The target is Stage 0 sporulation protein F from Virgibacillus.

Target sequence: MAGRILIVDDQPGIRMLLTDVLADQGYEVITAQTGTEALEKIRMENFHLIILDYQLPLLSGKEILHKLEEEQFEIPAILMSGLVENIKRKEINYQYLKEVLGKPFSIHKVIELVAQIVSD

Starting nanobody, numbered sequentially along the chain: EVQLVESGGGLVQAGGSLRLSCAASGSISSFLIARWYRQAPGKQRELVASIYFDGYTRYVDSVKGRFTISRDNAENTLYLQMNSLKPEDTAVYYCWDLDGGDGVVKYWGQGTQVTVSS

Modelled complex:
Amino acid sequence: MAGRILIVDDQPGIRMLLTDVLADQGYEVITAQTGTEALEKIRMENFHLIILDYQLPLLSGKEILHKLEEEQFEIPAILMSGLVENIKRKEINYQYLKEVLGKPFSIHKVIELVAQIVSD
Amino acid sequence: EVQLVESGGGLVQAGGSLRLSCAASGSISSFLIARWYRQAPGKQRELVASIYFDGYTRYVDSVKGRFTISRDNAENTLYLQMNSLKPEDTAVYYCWDLDGGDGVVKYWGQGTQVTVSS
């Protein structure tokens, strides 16, 4: 098992796509549809990487990362952001945020990025 | 609603080639993953090849180098070029589509028979 990854996105197509891609690479993939569900899982389980969308209902990806920082989590994270949002790394208060990944993303780039982060 | 119709199957000698087509009729709002599966008599349906929305592909080991999955987005058509066919490739081949529109819907075709004689 190469690693355990949490995907947080309210779009079922994105969750299914990323699950399919990363499971094919040998990762154990767990998903969450909301920030609340994600936080519950992060508090109860161990993950090597969190990939989360900026735009989530009720609790944004930024707010989730801020809570992780406050709770002193050290889990690497990738934040997914659309072109309109234009989110920059420096705007996010989470010291373990590794990358802000633009949507639409390349499947090949996702595979490479995840491997780099999880191997560190 | 999307309907998938496979064509291009048939009887072929070992070492020969076939090109399968899968035509999608109806509306596809967004296209995430397309696949070919196959099912030999008495066996479970198995994945053969996948192509993703950005053109990334993958194949089961037994067909790598011999089969090529491709897609024509303008025609809403998925293809499987099968070269160097072997008797063990004999199966009903199905196309499969994951449409990322509202509700995220999976579609199956009805299948096309491929028979490879020795």

All structures and binding effects described here are model predictions, not experimental measurements.

## Variant 1: position 35

R35->N scored far below the starting design, which remained the reference. In CDR1 of the binder, R35 had formed a salt bridge with D20 on a target helix, and with asparagine the complex could no longer be modelled reliably. The short, neutral amide probably lacked both the reach and the charge to engage that carboxylate.

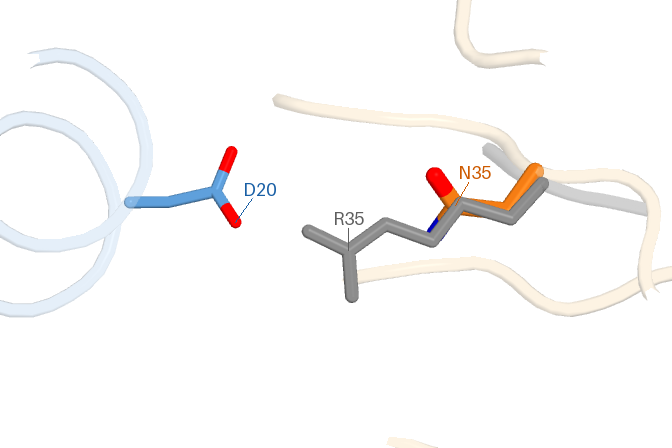
R35->N beside target D20, with the old side chain in gray, the new one in orange and target residues in blue. Each close-up shows one of several predicted models, with close polar atoms joined by dashes; the discussion ignores those that don't recur across predictions.

## Variant 2: position 53

F53->Y, in CDR2, ranked higher and became the reference. The phenylalanine had rested against target L17 and I107. Tyrosine kept L17, gave up I107 and made a hydrogen bond to the backbone of F105 in a target loop. The added hydroxyl apparently found a polar partner while the ring continued to cover the leucine.

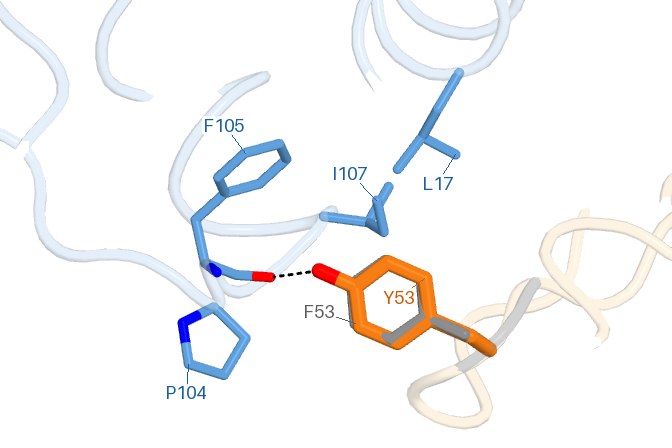
F53->Y with target L17, P104, F105 and I107.

## Variant 3: position 106

K106->D scored about level with the reference and was not kept. Neither side chain made a lasting contact with the target from this CDR3 position, which probably explains why even a charge reversal mattered so little.

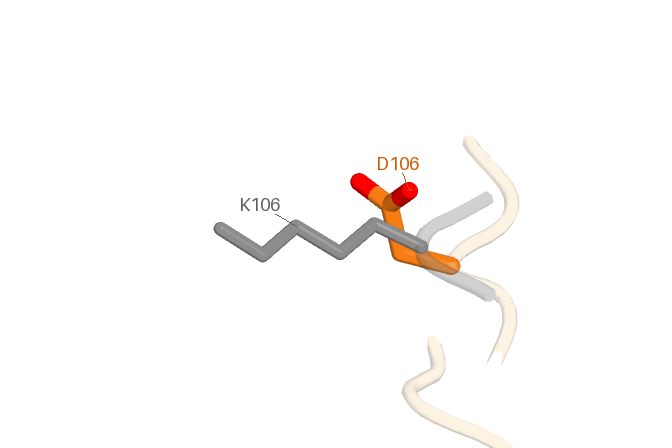
K106->D, with no target residue near enough to be drawn.

## Variant 4: position 34

A34->S left the ranking essentially unchanged, so alanine stayed. Although this CDR1 residue lay between the binder's contacting I33 and R35, it did not engage the target as either alanine or serine. Neighbors in a strand tend to point opposite ways, so adjacency in sequence need not put a side chain in the interface.

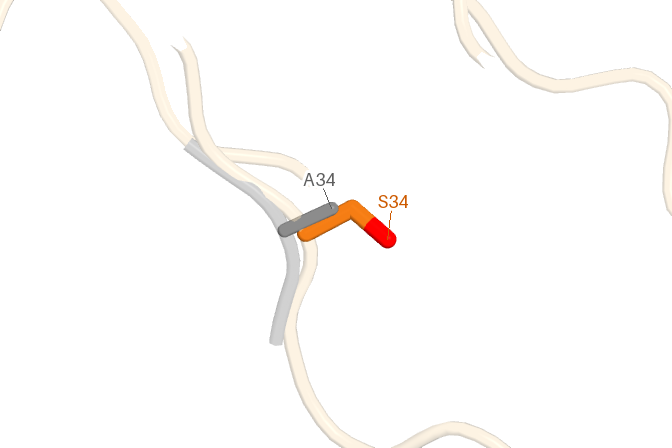
A34->S, with no target residue in drawing range.

## Variant 5: position 56

Y56->F was comparable to the reference by the score and was not adopted. In CDR2, the tyrosine lay against I107, H108 and I111 of a target helix, and phenylalanine preserved all of those contacts. The ring therefore seemed to do the work, with the hydroxyl dispensable.

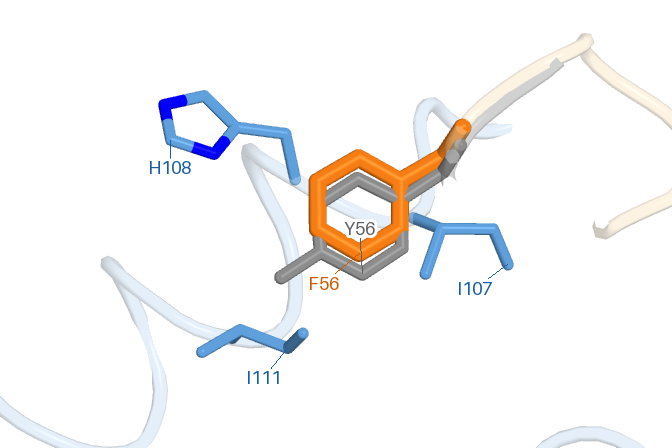
Y56->F against target I107, H108 and I111.

## Variant 6: position 52

Y52->I ranked far lower and was discarded. This CDR2 tyrosine had touched target L17, V21 and I107 while hydrogen bonding to D20, thereby bridging two helices. The isoleucine variant had no dependable binding geometry. Hydrophobicity alone was evidently insufficient, perhaps because a short, branched side chain could neither span that surface nor supply the hydrogen bond.

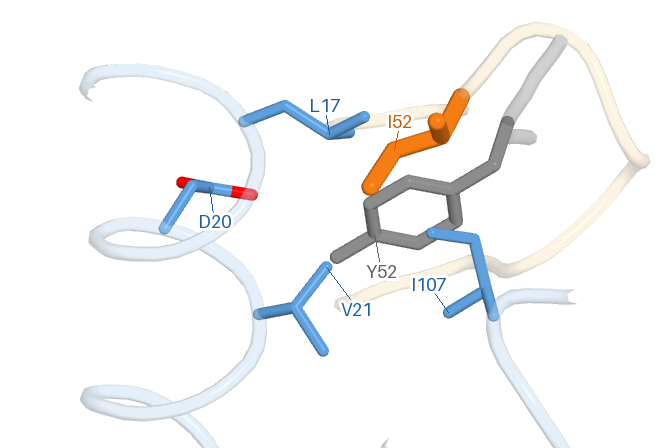
Y52->I among target L17, D20, V21 and I107.

## Variant 7: position 56

Y56->N was greatly inferior by the score, and tyrosine was retained. Asparagine still touched target I107 but lost H108 and I111. Given that phenylalanine had been tolerated, the likely cost was replacing a broad nonpolar face with a small polar group over a largely hydrophobic patch.

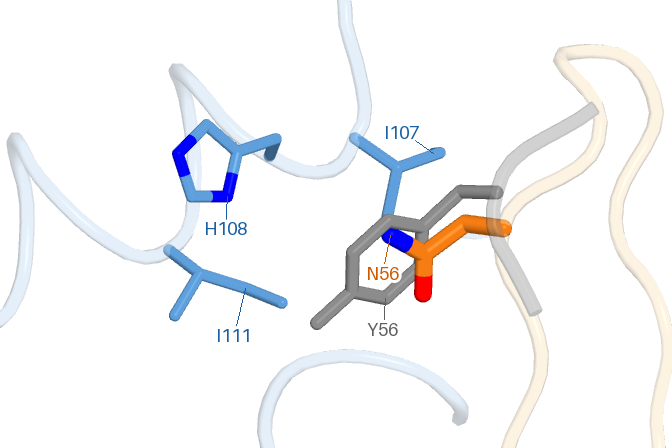
Y56->N with target I107, H108 and I111.

## Variant 8: position 98

L98->V, in CDR3, was expected to enhance affinity and joined Y53 in the new reference. Both leucine and valine contacted target M16. With valine, the binder's I33 and W96 also reached that methionine, while its V104 lost touch with target G13. The smaller side chain may have made room for its neighbors to close around the flexible, nonpolar methionine.

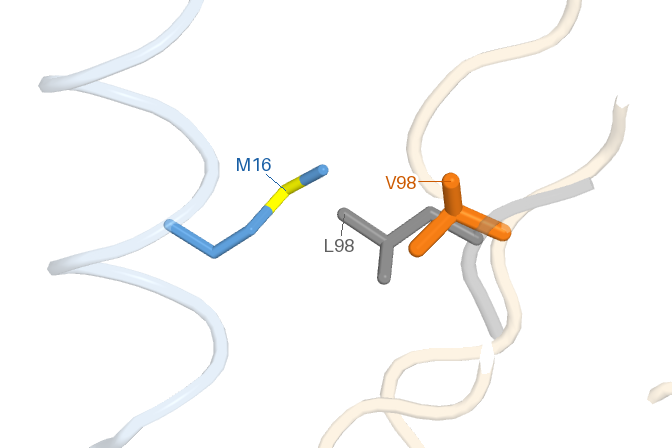
L98->V next to target M16.

## Variant 9: positions 32 and 56

L32->S + Y56->V scored far below the reference and was dropped. In CDR1, L32 had covered target G13, where the absence of a side chain allows close approach to the helix, and Y56 had covered I107, H108 and I111. The variant could not be placed on the target with confidence. Both substitutions removed nonpolar surface, but their separate costs could not be resolved.

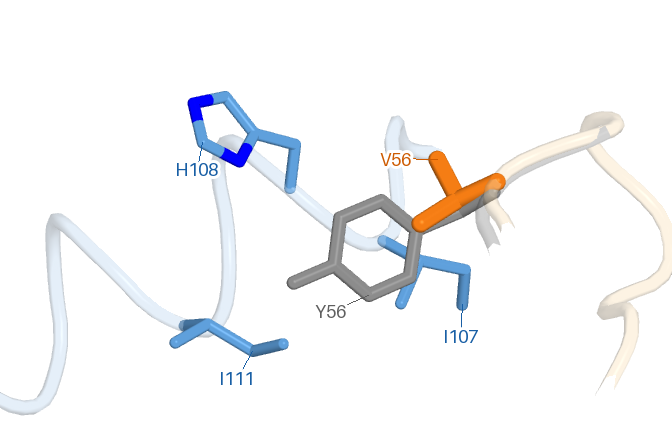
Y56->V near target I107, H108 and I111, with the variant laid onto the earlier design's pose.

## Variant 10: position 106

K106->E ranked alongside the reference, which stayed unchanged. The lysine by now grazed target M16, whereas glutamate made no persistent contact. Elsewhere, the binder's R58 added packing against target D24. As with aspartate, the result suggested that charge at position 106 had little bearing on predicted binding.

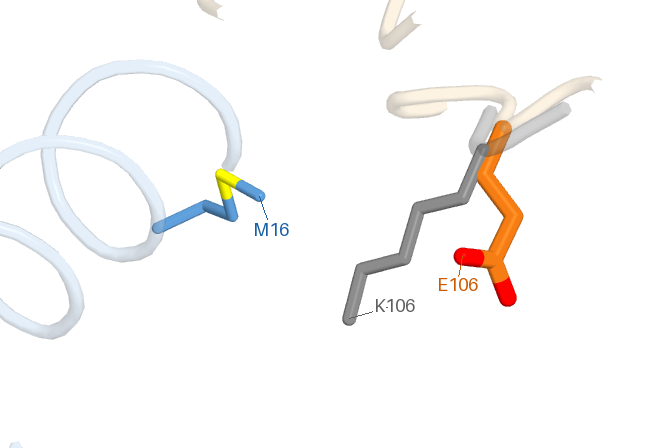
K106->E near target M16.

## Variant 11: position 56

Y56->E was expected to reduce affinity and was not carried forward. Like asparagine, glutamate held on to target I107 but lost H108 and I111. New contacts from binder Y53 to target I107 and from binder K106 to target M16 did not compensate. Loss of the ring was again the likely cause, although the contacts did not clearly explain why the penalty was milder than with asparagine.

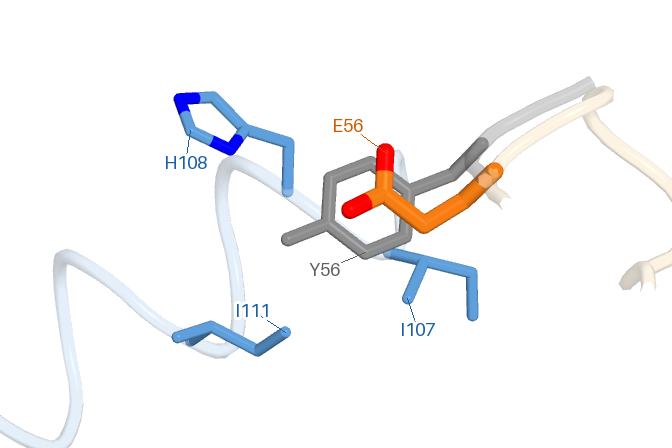
Y56->E beside target I107, H108 and I111.

## Variant 12: positions 33 and 52

I33->V + Y52->H ranked far lower and was set aside. In CDR1, I33 had lain across target M16, L17 and D20, while Y52 had contacted L17, V21 and I107 and hydrogen bonded to D20. No trustworthy complex emerged for the variant. Both replacements shortened side chains at the heart of the interface. The result echoed the earlier loss of Y52, but the valine could also have contributed.

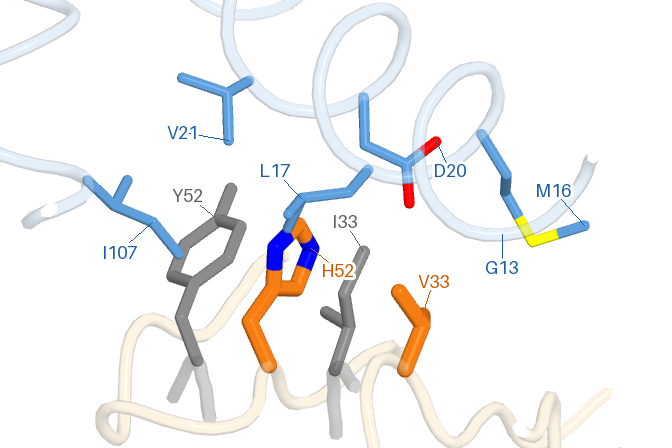
I33->V + Y52->H with target G13, M16, L17, D20, V21 and I107.

## Variant 13: positions 98 and 103

V98->I + G103->I, both in CDR3, was inferior by the score, so the reference stood. Residue 98 still touched target M16, and residue 103 remained away from the target. Binder W96 lost its contact with M16, while binder R58 gained packing against target D24. Extra bulk at 98 may have crowded out the tryptophan, consistent with the leucine comparison, but replacing the glycine could also have disturbed the loop.

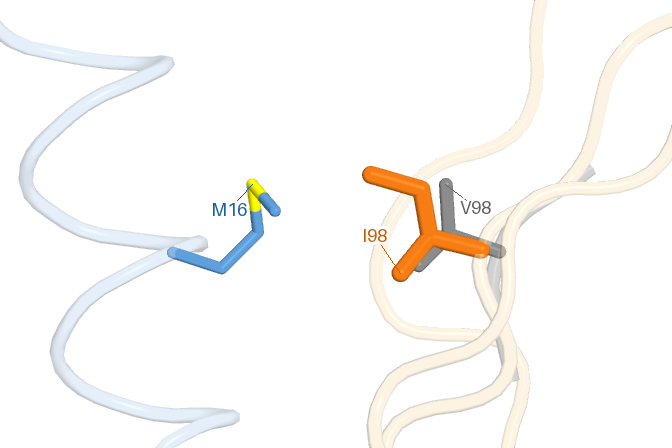
V98->I beside target M16.

## Variant 14: position 53

Y53->R scored far below the reference and was rejected. Tyrosine had rested on target L17 and hydrogen bonded to the F105 backbone, but arginine maintained no contact with the target. Added packing between binder R58 and target D24 did not offset this. Arginine can donate hydrogen bonds, yet its flexible, charged side chain was probably a poor match for a site that had accommodated both aromatic rings.

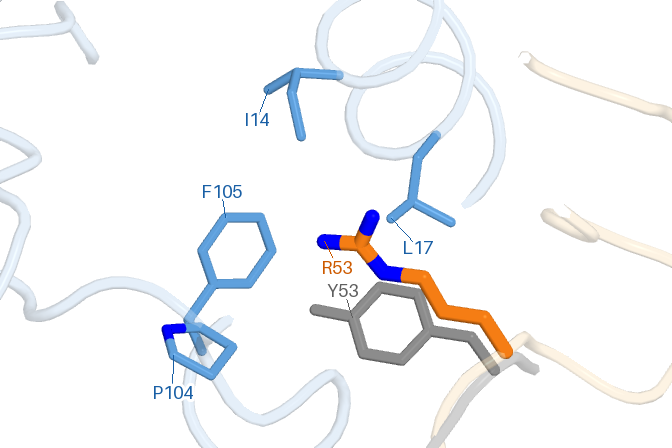
Y53->R with target I14, L17, P104 and F105.

## Variant 15: positions 56 and 104

Y56->M + V104->Y was expected to reduce affinity sharply and was not kept. Y56 had covered target I107, H108 and I111, and V104 in CDR3 had touched target P12 and M16. With both replaced, the binding mode became uncertain. Methionine may have been a poor substitute for a flat ring, or tyrosine too bulky at 104; the pair did not distinguish these possibilities.

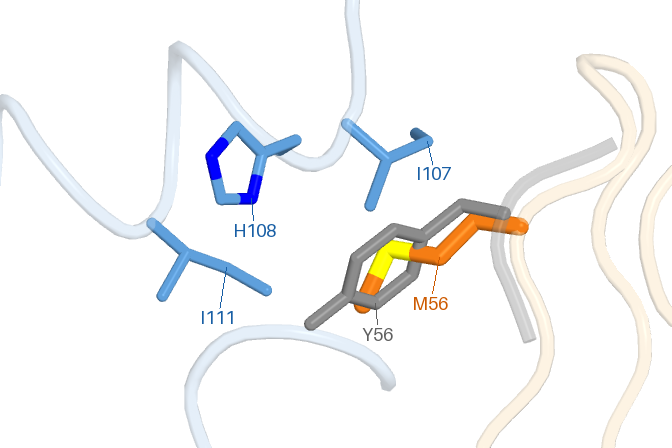
Y56->M against target I107, H108 and I111.

## Variant 16: positions 54 and 58

D54->N + R58->K, both in CDR2, ranked far lower, and the reference was retained. D54 had nestled against target I107 and hydrogen bonded to its backbone, while R58 had formed a salt bridge with target D24. Conservative as the substitutions looked, the model could not settle on a complex. A carboxylate is generally a stronger hydrogen bond acceptor than an amide, and lysine lacks arginine's forked, planar tip, so either change might have been responsible.

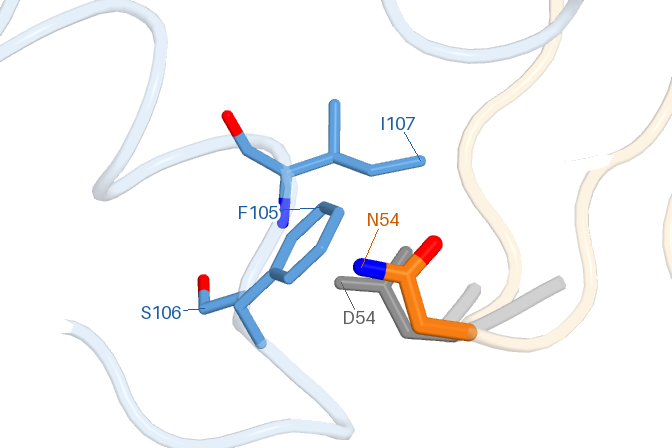
D54->N near target F105, S106 and I107.

## Variant 17: position 35

R35->E was far inferior by the score and was discarded. It removed the salt bridge to target D20, and no reliable arrangement of the complex was found. Glutamate would be expected to repel D20, but neutral asparagine had also scored far below its reference, so losing the arginine was probably damaging in itself.

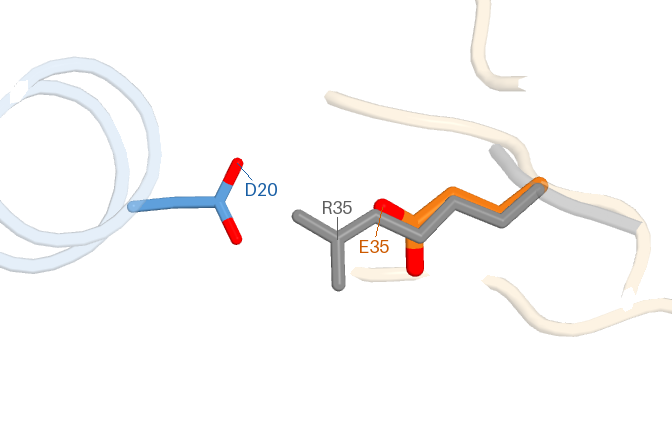
R35->E near target D20, with the variant superimposed on the earlier design's pose.

## Variant 18: positions 30 and 103

S30->N + G103->P scored above the reference and replaced it. Neither position 30 in CDR1 nor position 103 in CDR3 made a sustained target contact, before or after. Instead, binder D102 came to rest against target P12 and binder K106 against target M16, while binder I33 lost M16. Proline restricts the backbone and may have held CDR3 in a favorable shape, but neither substitution was tested alone, so the gain could only be assigned to the pair.

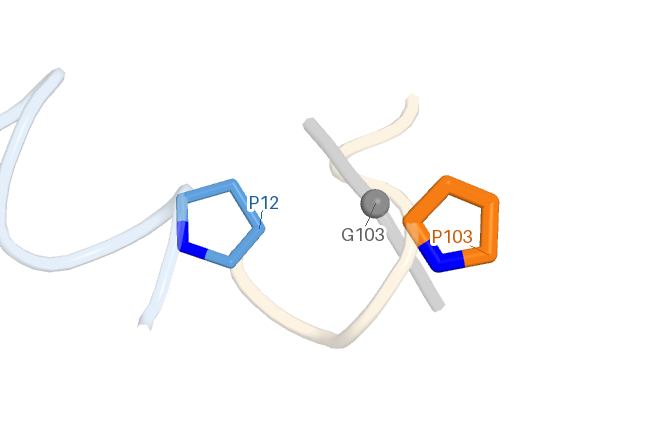
G103->P near target P12.

## Variant 19: position 58

R58->L ranked lower and was not adopted. Arginine had both leaned against target D24 and formed a salt bridge with it, whereas leucine kept only the packing. Binder D102 also lost its contact with target P12. A nonpolar neighbor was presumably a poorer partner for the carboxylate, although the penalty was smaller than for replacing R35.

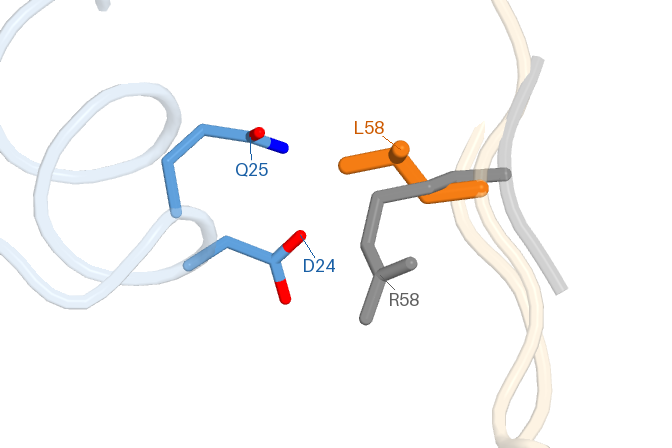
R58->L with target D24 and Q25.

## The final design and the target's preferences

The best design overall was variant 18, carrying S30->N + F53->Y + L98->V + G103->P. It ranked far above the starting nanobody, and its interface was predicted with confidence.

Final sequence: EVQLVESGGGLVQAGGSLRLSCAASGSISNFLIARWYRQAPGKQRELVASIYYDGYTRYVDSVKGRFTISRDNAENTLYLQMNSLKPEDTAVYYCWDVDGGDPVVKYWGQGTQVTVSS

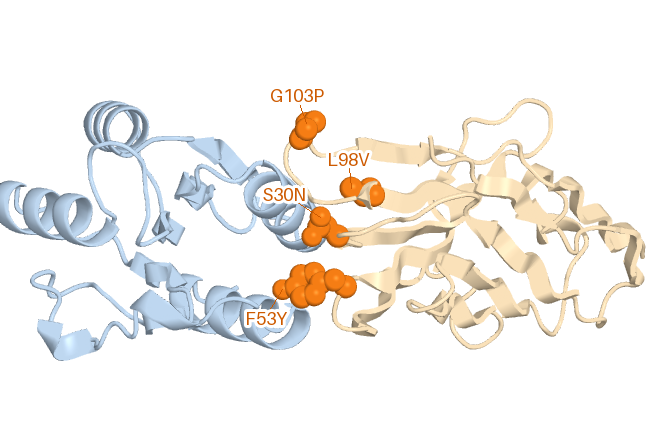
The whole final complex, with the target in pale blue, the binder in pale orange and side chains that differ from the start as orange spheres.

The predictions favored an aromatic CDR2 over the target's hydrophobic surface, supported by specific polar contacts. Binder position 52 called for tyrosine, covering target L17, V21 and I107 and hydrogen bonding to D20. Position 53 did best with tyrosine, which reached the target F105 backbone, and position 56 accepted either tyrosine or phenylalanine over target I107, H108 and I111. Arginines at binder positions 35 and 58 were favored opposite target D20 and D24, with R35 the more sensitive.

Around target M16, compact valine was preferred at binder position 98, alongside W96. N30 and P103 were favored together, apparently through an indirect effect. Binder L32, I33, D54 and V104 also contacted the target, but were changed only in pairs, so their individual requirements remained uncertain. Positions 34 and 106 tolerated the substitutions tried.

The predictions argued against removing either arginine's charge, giving up the aromatic rings at 52, 53 or 56, and, more tentatively, adding bulk at 98.